Biochemist: A phenylalanine lies amid leucines, isoleucines and valines on the helices of our target, COMM domain-containing protein 3 from Clastoptera arizonana. Facing it is a two-helix minibinder.

The target is: MQLSPQVGIGLKRLTNQNLISDDTFKQILQTSSIILKNPESSLDKNLNHLCGSKGDIVKESFASLLTLFVESARHDLDSITFSSFLESYSTNSSRISNIVKVYNHFKDSFQQSLKHIGTFFPQIINVHWRLDKLL

The starting binder is: SDFAAMLRSFRVLLRAFPPGKAAARLAKENGSTEALERLLRRAKRRYEDQLAEFQQFFTDDDDN

Structural biologist: All structures and binding effects here are model predictions, so experiments might show something different. Each variant is compared with the reference, the best design so far.

Biochemist: What do the binder substitutions F10W and F58H do?

Structural biologist: Predicted binding is weaker. In helix 1, Phe10 rests against target Ile35, Leu36, Leu66 and Val70; in helix 2, Phe58 covers target Gln6, Val7, Ala63 and Ser64. Tryptophan's bulk or histidine's polarity could interfere, but the variant cannot be placed reliably.

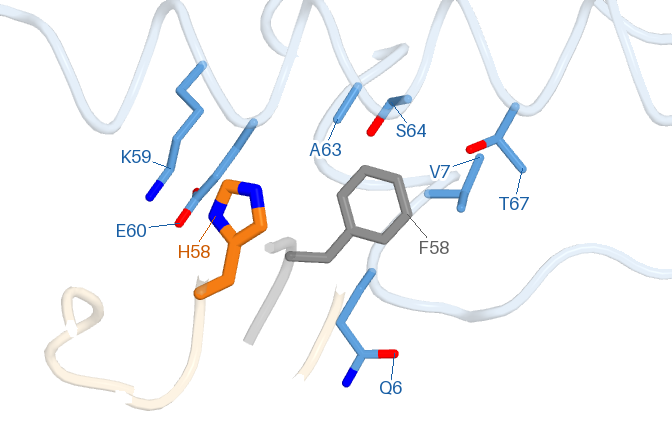
F58H overlaid on the reference pose near target Gln6, Val7 and Ala63, with the old side chain gray, the new orange and target residues blue. The close-ups each come from a single predicted structure, whose polar contacts are dashed; the text follows the consensus of the predictions, so the two can differ.

Biochemist: And F3E, R15Y and F54L?

Structural biologist: They are predicted to be harmful, leaving the docking uncertain. Glutamate brings charge where Phe3, early in helix 1, meets target Leu47, Val58 and Phe62. Tyrosine cannot keep Arg15's salt bridge to target Glu40, and leucine replaces a ring against target Ala63 and Leu66. Any could contribute.

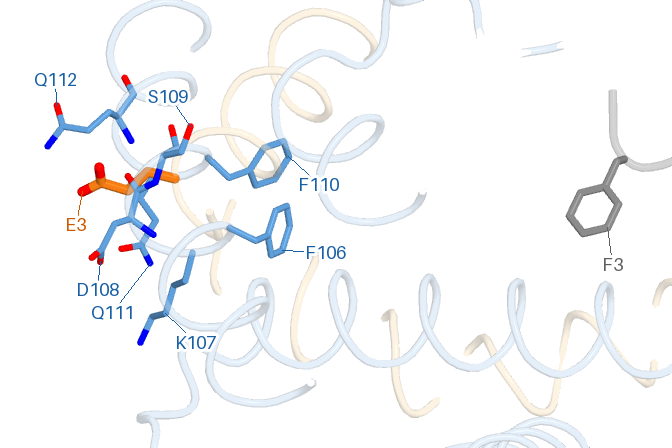
F3E overlaid on the reference pose, with target Phe106 and Phe110.

Biochemist: What about F10I with T33I?

Structural biologist: Predicted binding weakens, with no dependable pose. Thr33 is a loop residue without steady target contact, so I suspect isoleucine fills Phe10's hydrophobic site less well.

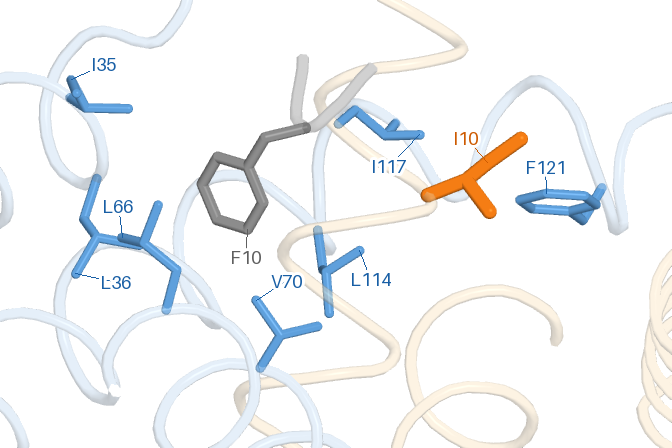
F10I overlaid on the reference pose, near target Ile35, Leu36 and Val70.

Biochemist: L7F and D60E?

Structural biologist: Predicted binding is stronger, and this becomes the reference. Helix 1's Leu7 touches target Ile35, Leu47 and Phe62; phenylalanine keeps these and adds Thr31 and Leu43, apparently filling spare room. In the binder's tail, Asp60 lies near the target's like-charged Glu60, while its replacement makes no steady contact. Either may help, and the pose shifts too.

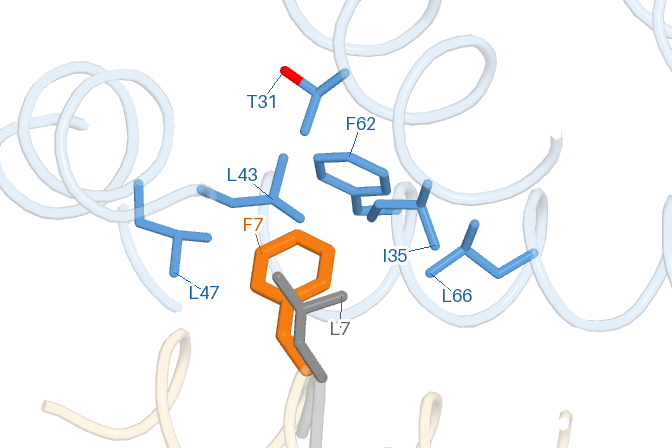
L7F among target Thr31, Ile35, Leu43, Leu47 and Phe62.

Biochemist: How do D2E, L14D and D61Q fare?

Structural biologist: Predicted binding is much weaker, and the placement is unclear. Aspartate probably suits poorly the nonpolar spot where helix 1's Leu14 meets target Pro39 and Phe110. At the binder's ends, Asp2's salt bridge to target Lys59 might also suffer, while Asp61 has no lasting partner.

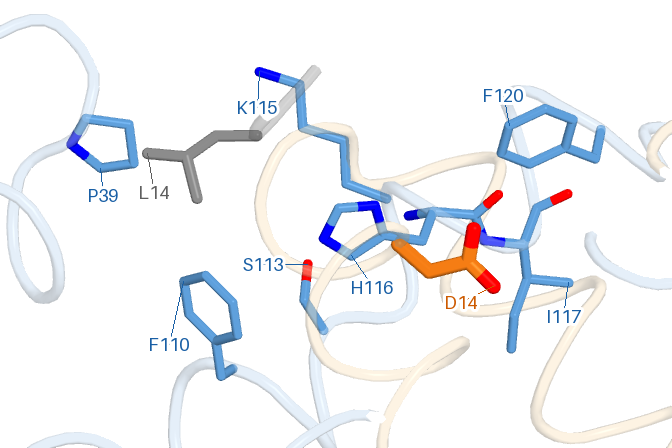
L14D overlaid on the reference pose, with target Pro39 and Phe110.

Biochemist: Suppose we pair L14F with Q55L.

Structural biologist: That is predicted to be very harmful. Position 14 stays hydrophobic, and helix 2's Gln55 only grazes target Ser4, Val7 and Thr67. Without a trustworthy pose, the contacts don't explain it.

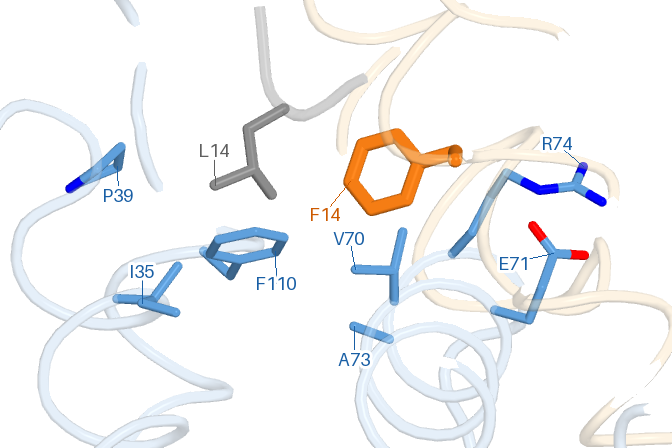
L14F overlaid on the reference pose, near target Pro39, Val70 and Phe110.

Biochemist: P19L and A27Y?

Structural biologist: Predicted binding falls sharply, with no clear docking. Both lie in helix 1, where Pro19 leans on target Phe120 and Phe121 and Ala27 has no regular partner. Losing proline's rigidity or adding tyrosine's bulk might alter the helix.

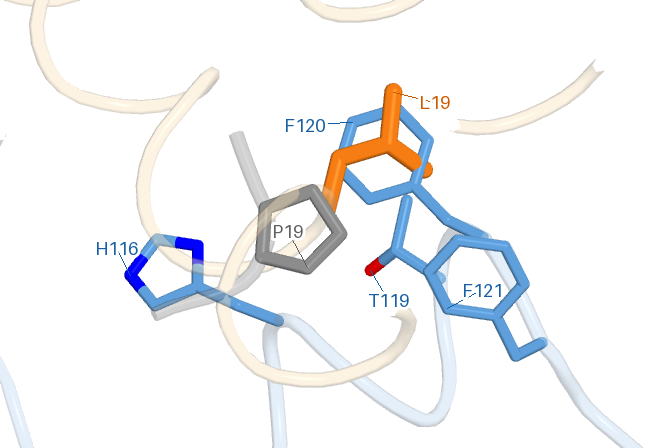
P19L overlaid on the reference pose, beside target Phe120 and Phe121.

Biochemist: What happens with F7M, F17N and L51H?

Structural biologist: They are predicted to be very harmful, and no pose is convincing. Phe7 loses its ring, as does helix 1's Phe17, which lies against target Val70, Ala73, Arg74 and Phe110. Helix 2's Leu51, beside target Glu71, turns polar. Lost hydrophobic packing is a plausible cause.

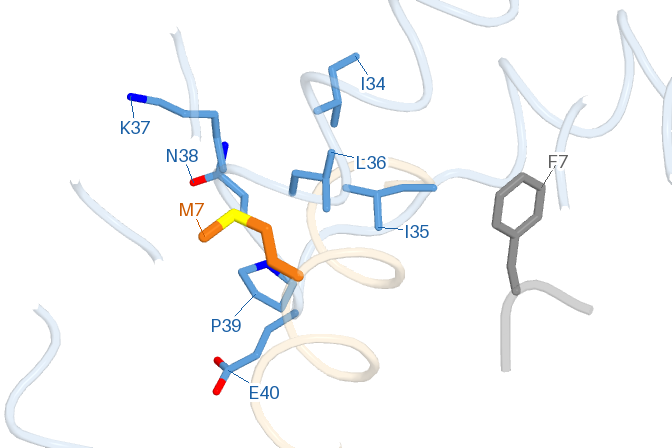
F7M overlaid on the reference pose, with target Ile35, Leu36 and Pro39.

Biochemist: And F3L, L14F and L39A?

Structural biologist: Again predicted binding is far weaker, with uncertain placement. Position 14 grows, while two side chains shrink: Phe3, now against target Leu47, Leu50, Cys51, Val58 and Lys59, and helix 2's Leu39, against target Phe121. Those reductions could leave gaps.

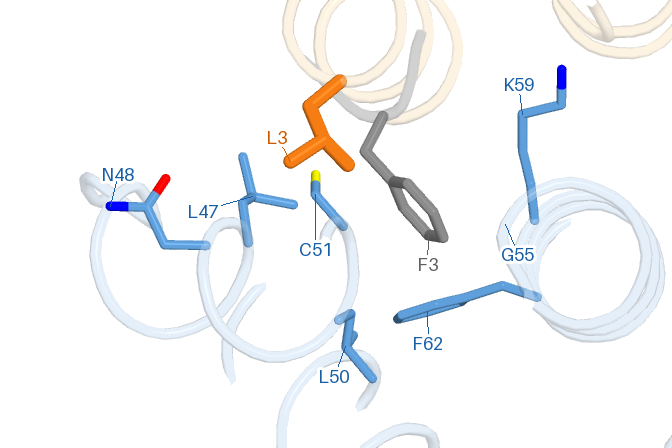
F3L overlaid on the reference pose, near target Leu47, Leu50 and Cys51.

Biochemist: F7Q with L40Q?

Structural biologist: The pair is predicted to do considerable harm, and the docking is doubtful. Polar amides replace Phe7 in its hydrophobic pocket and helix 2's Leu40 beside target Phe121, where they probably find few hydrogen-bond partners.

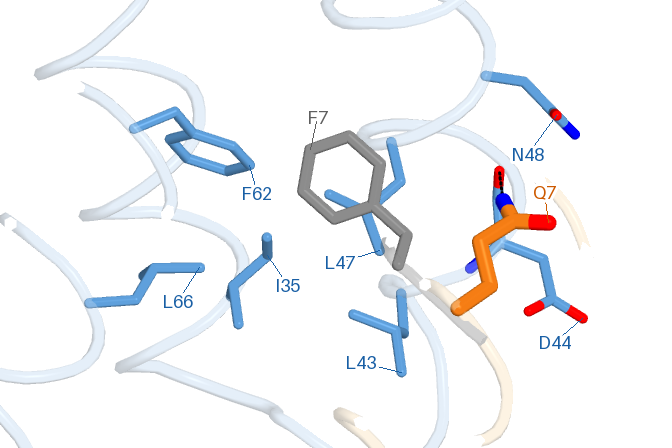
F7Q with target Ile35, Leu43, Leu47 and Phe62.

Biochemist: What of K21A, L39I and L51N?

Structural biologist: Predicted binding is much weaker, without a settled pose. Helix 1's Lys21 touches target Asp76, which alanine is unlikely to reach. The other substitutions reshape side chains facing target Phe121 and Glu71, and asparagine may also destabilize helix 2.

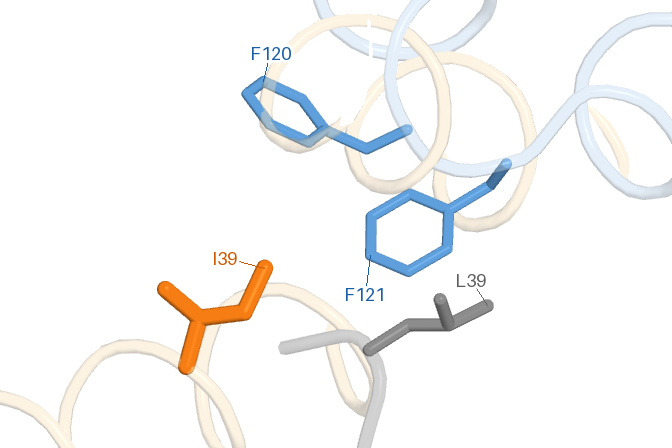
L39I overlaid on the reference pose, beside target Phe120 and Phe121.

Biochemist: F17I and F54L?

Structural biologist: Predicted binding drops steeply, and the binder cannot be positioned with confidence. Both stay hydrophobic, so size or shape may matter where their rings meet target Val70 and Phe110, and Ala63 and Leu66, respectively.

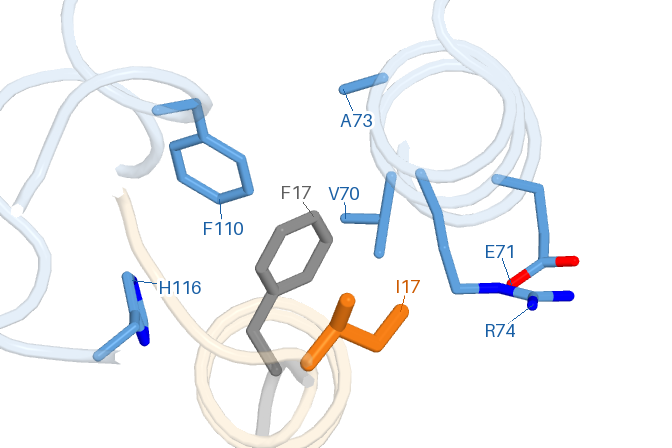
F17I overlaid on the reference pose, near target Val70, Arg74 and Phe110.

Biochemist: How about L14F, P18V and K21M?

Structural biologist: Predicted binding is much stronger, giving a new reference. Phe14 keeps target Pro39 and Phe110 and adds Val70 and Phe106. Position 18 moves from target Arg74 to Phe110, and position 21 from target Asp76 to Ala73, Arg74, Phe110 and Leu114. The pose shifts, taking Pro19 off target Phe120 and Phe121. Together they seem to form a hydrophobic cluster along helix 1. Since earlier L14F variants fared badly, its effect probably depends on the accompanying substitutions.

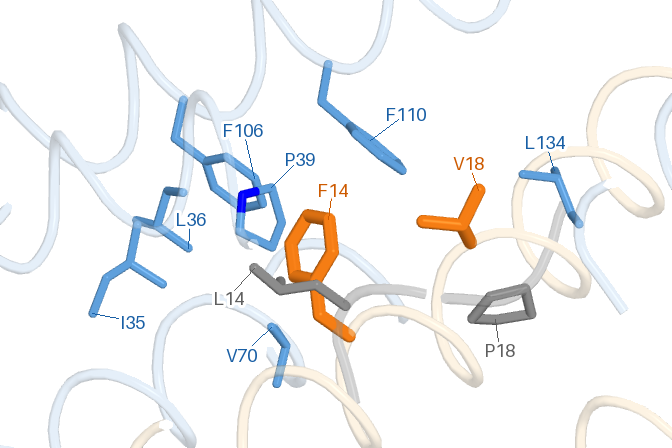
L14F and P18V with target Pro39, Val70, Phe106 and Phe110.

Biochemist: Then F14I and A22V?

Structural biologist: They are predicted to be very harmful. Ile14 retains only target Pro39, while binder Phe17 loses target Phe106 and binder Val18 loses target Phe110. Further along helix 1, Ala22 skims target Leu114, whereas valine reaches Ile117, Phe121 and Ile125. Those gains apparently cannot offset the loosened cluster.

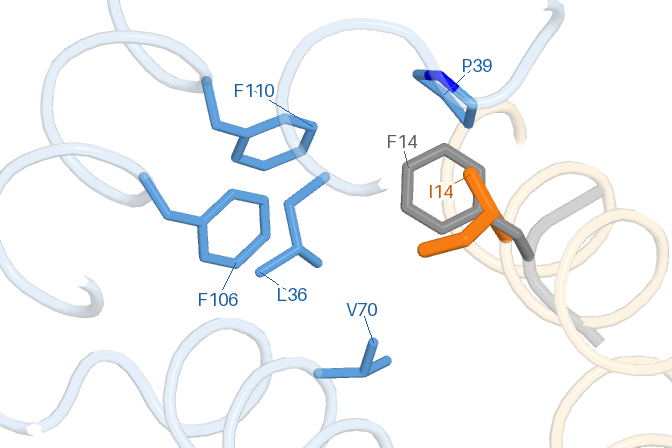
F14I with target Pro39, Val70, Phe106 and Phe110.

Biochemist: G20L with Q55L?

Structural biologist: Predicted binding strengthens, so the reference takes both. Gly20 has no steady contact, but leucine lies against target Arg74 and may stabilize helix 1. Position 55 still only brushes the target, around Ser4 and Val7. That points to Leu20, though neither is tested alone. The gain comes despite binder Lys44 nearing the like-charged target Arg74.

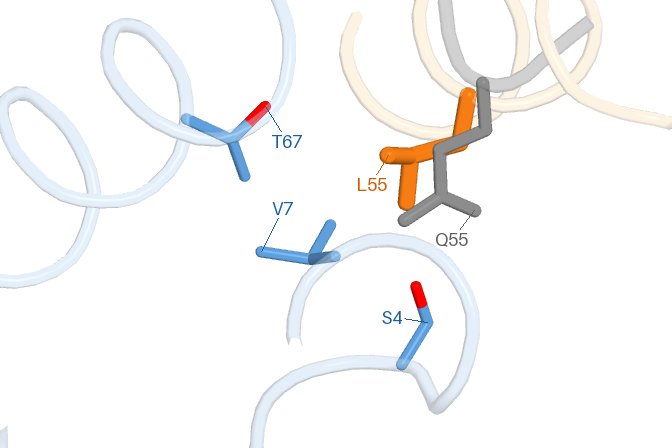
Q55L near target Ser4, Val7 and Thr67.

Biochemist: A22L, L26R and F58G?

Structural biologist: Predicted binding is far weaker, and the pose is unreliable. Leucine might crowd Ala22's spot near target Leu114 and Ile117, and arginine adds charge where helix 1's Leu26 meets target Ile124. Glycine removes the ring covering target Gln6, Glu60 and Ala63.

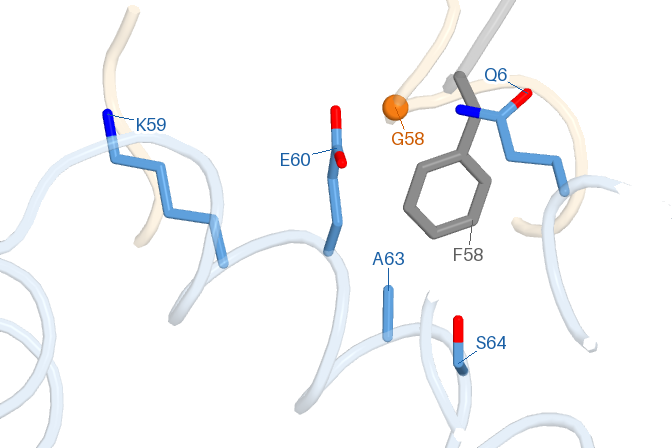
F58G with target Gln6, Glu60 and Ala63.

Biochemist: And A22L and F58G with F57I?

Structural biologist: This too is predicted to be very harmful, with unresolved docking. Helix 2 additionally loses Phe57's ring against target Lys59. Leu26 is intact, so suspicion falls on the shared substitutions, without separating them.

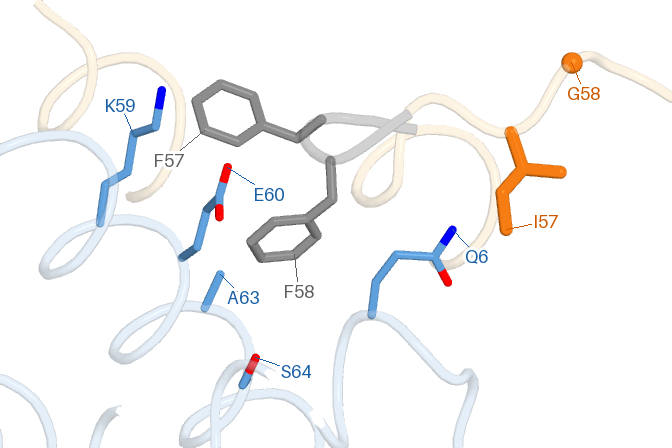
F58G and F57I overlaid on the reference pose, near target Gln6, Lys59 and Ala63.

Biochemist: M6L and D61P?

Structural biologist: They are predicted to be harmless, with no clear gain, so the reference stands. In helix 1, leucine keeps Met6's contacts with target Phe62 and Ala63 but loses Lys59. Pro61, unlike the unengaged aspartate, just grazes target Ile9. The hydrophobic packing seems largely preserved.

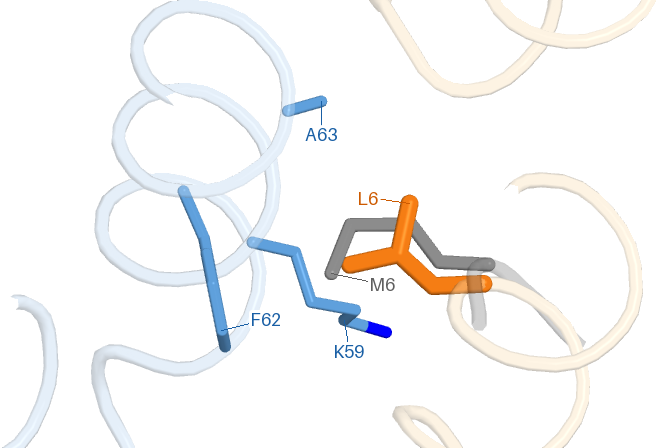
M6L beside target Lys59, Phe62 and Ala63.

Biochemist: Which design is best overall?

Structural biologist: The one carrying L7F, L14F, P18V, G20L, K21M, Q55L and D60E. Its predicted binding is much stronger than the starting design's, and its interface is modelled with confidence: SDFAAMFRSFRVLFRAFVPLMAAARLAKENGSTEALERLLRRAKRRYEDQLAEFLQFFTEDDDN

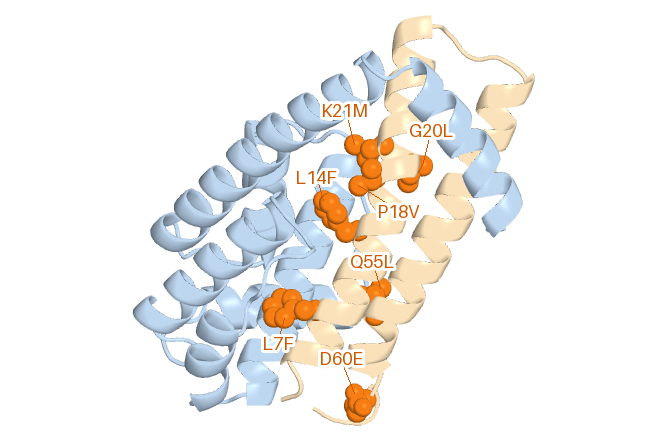
The final complex, with the target pale blue, the binder pale orange and side chains that differ from the start as orange spheres.

Biochemist: So what does this target want?

Structural biologist: The predictions favor an aromatic stripe along binder helix 1. Phe3, Phe7 and Phe10 cover the patch around target Ile35, Leu47, Phe62 and Leu66, with methionine or leucine at position 6. Phe14 and Phe17, supported by nonpolar Val18, Leu20 and Met21, engage the region of target Val70, Arg74, Phe106 and Phe110.

At the edges, the favored design keeps Arg11's hydrogen bonds to the backbone of target Pro39 and Ser41, Arg15's salt bridge to target Glu40, and Tyr47's hydrogen bond to target Glu71. Helix 2 adds rings at positions 54, 57 and 58. The predictions argue against shrinking the interface phenylalanines or putting polar or charged groups on these hydrophobic patches, though every variant combines substitutions, so each single preference remains an inference.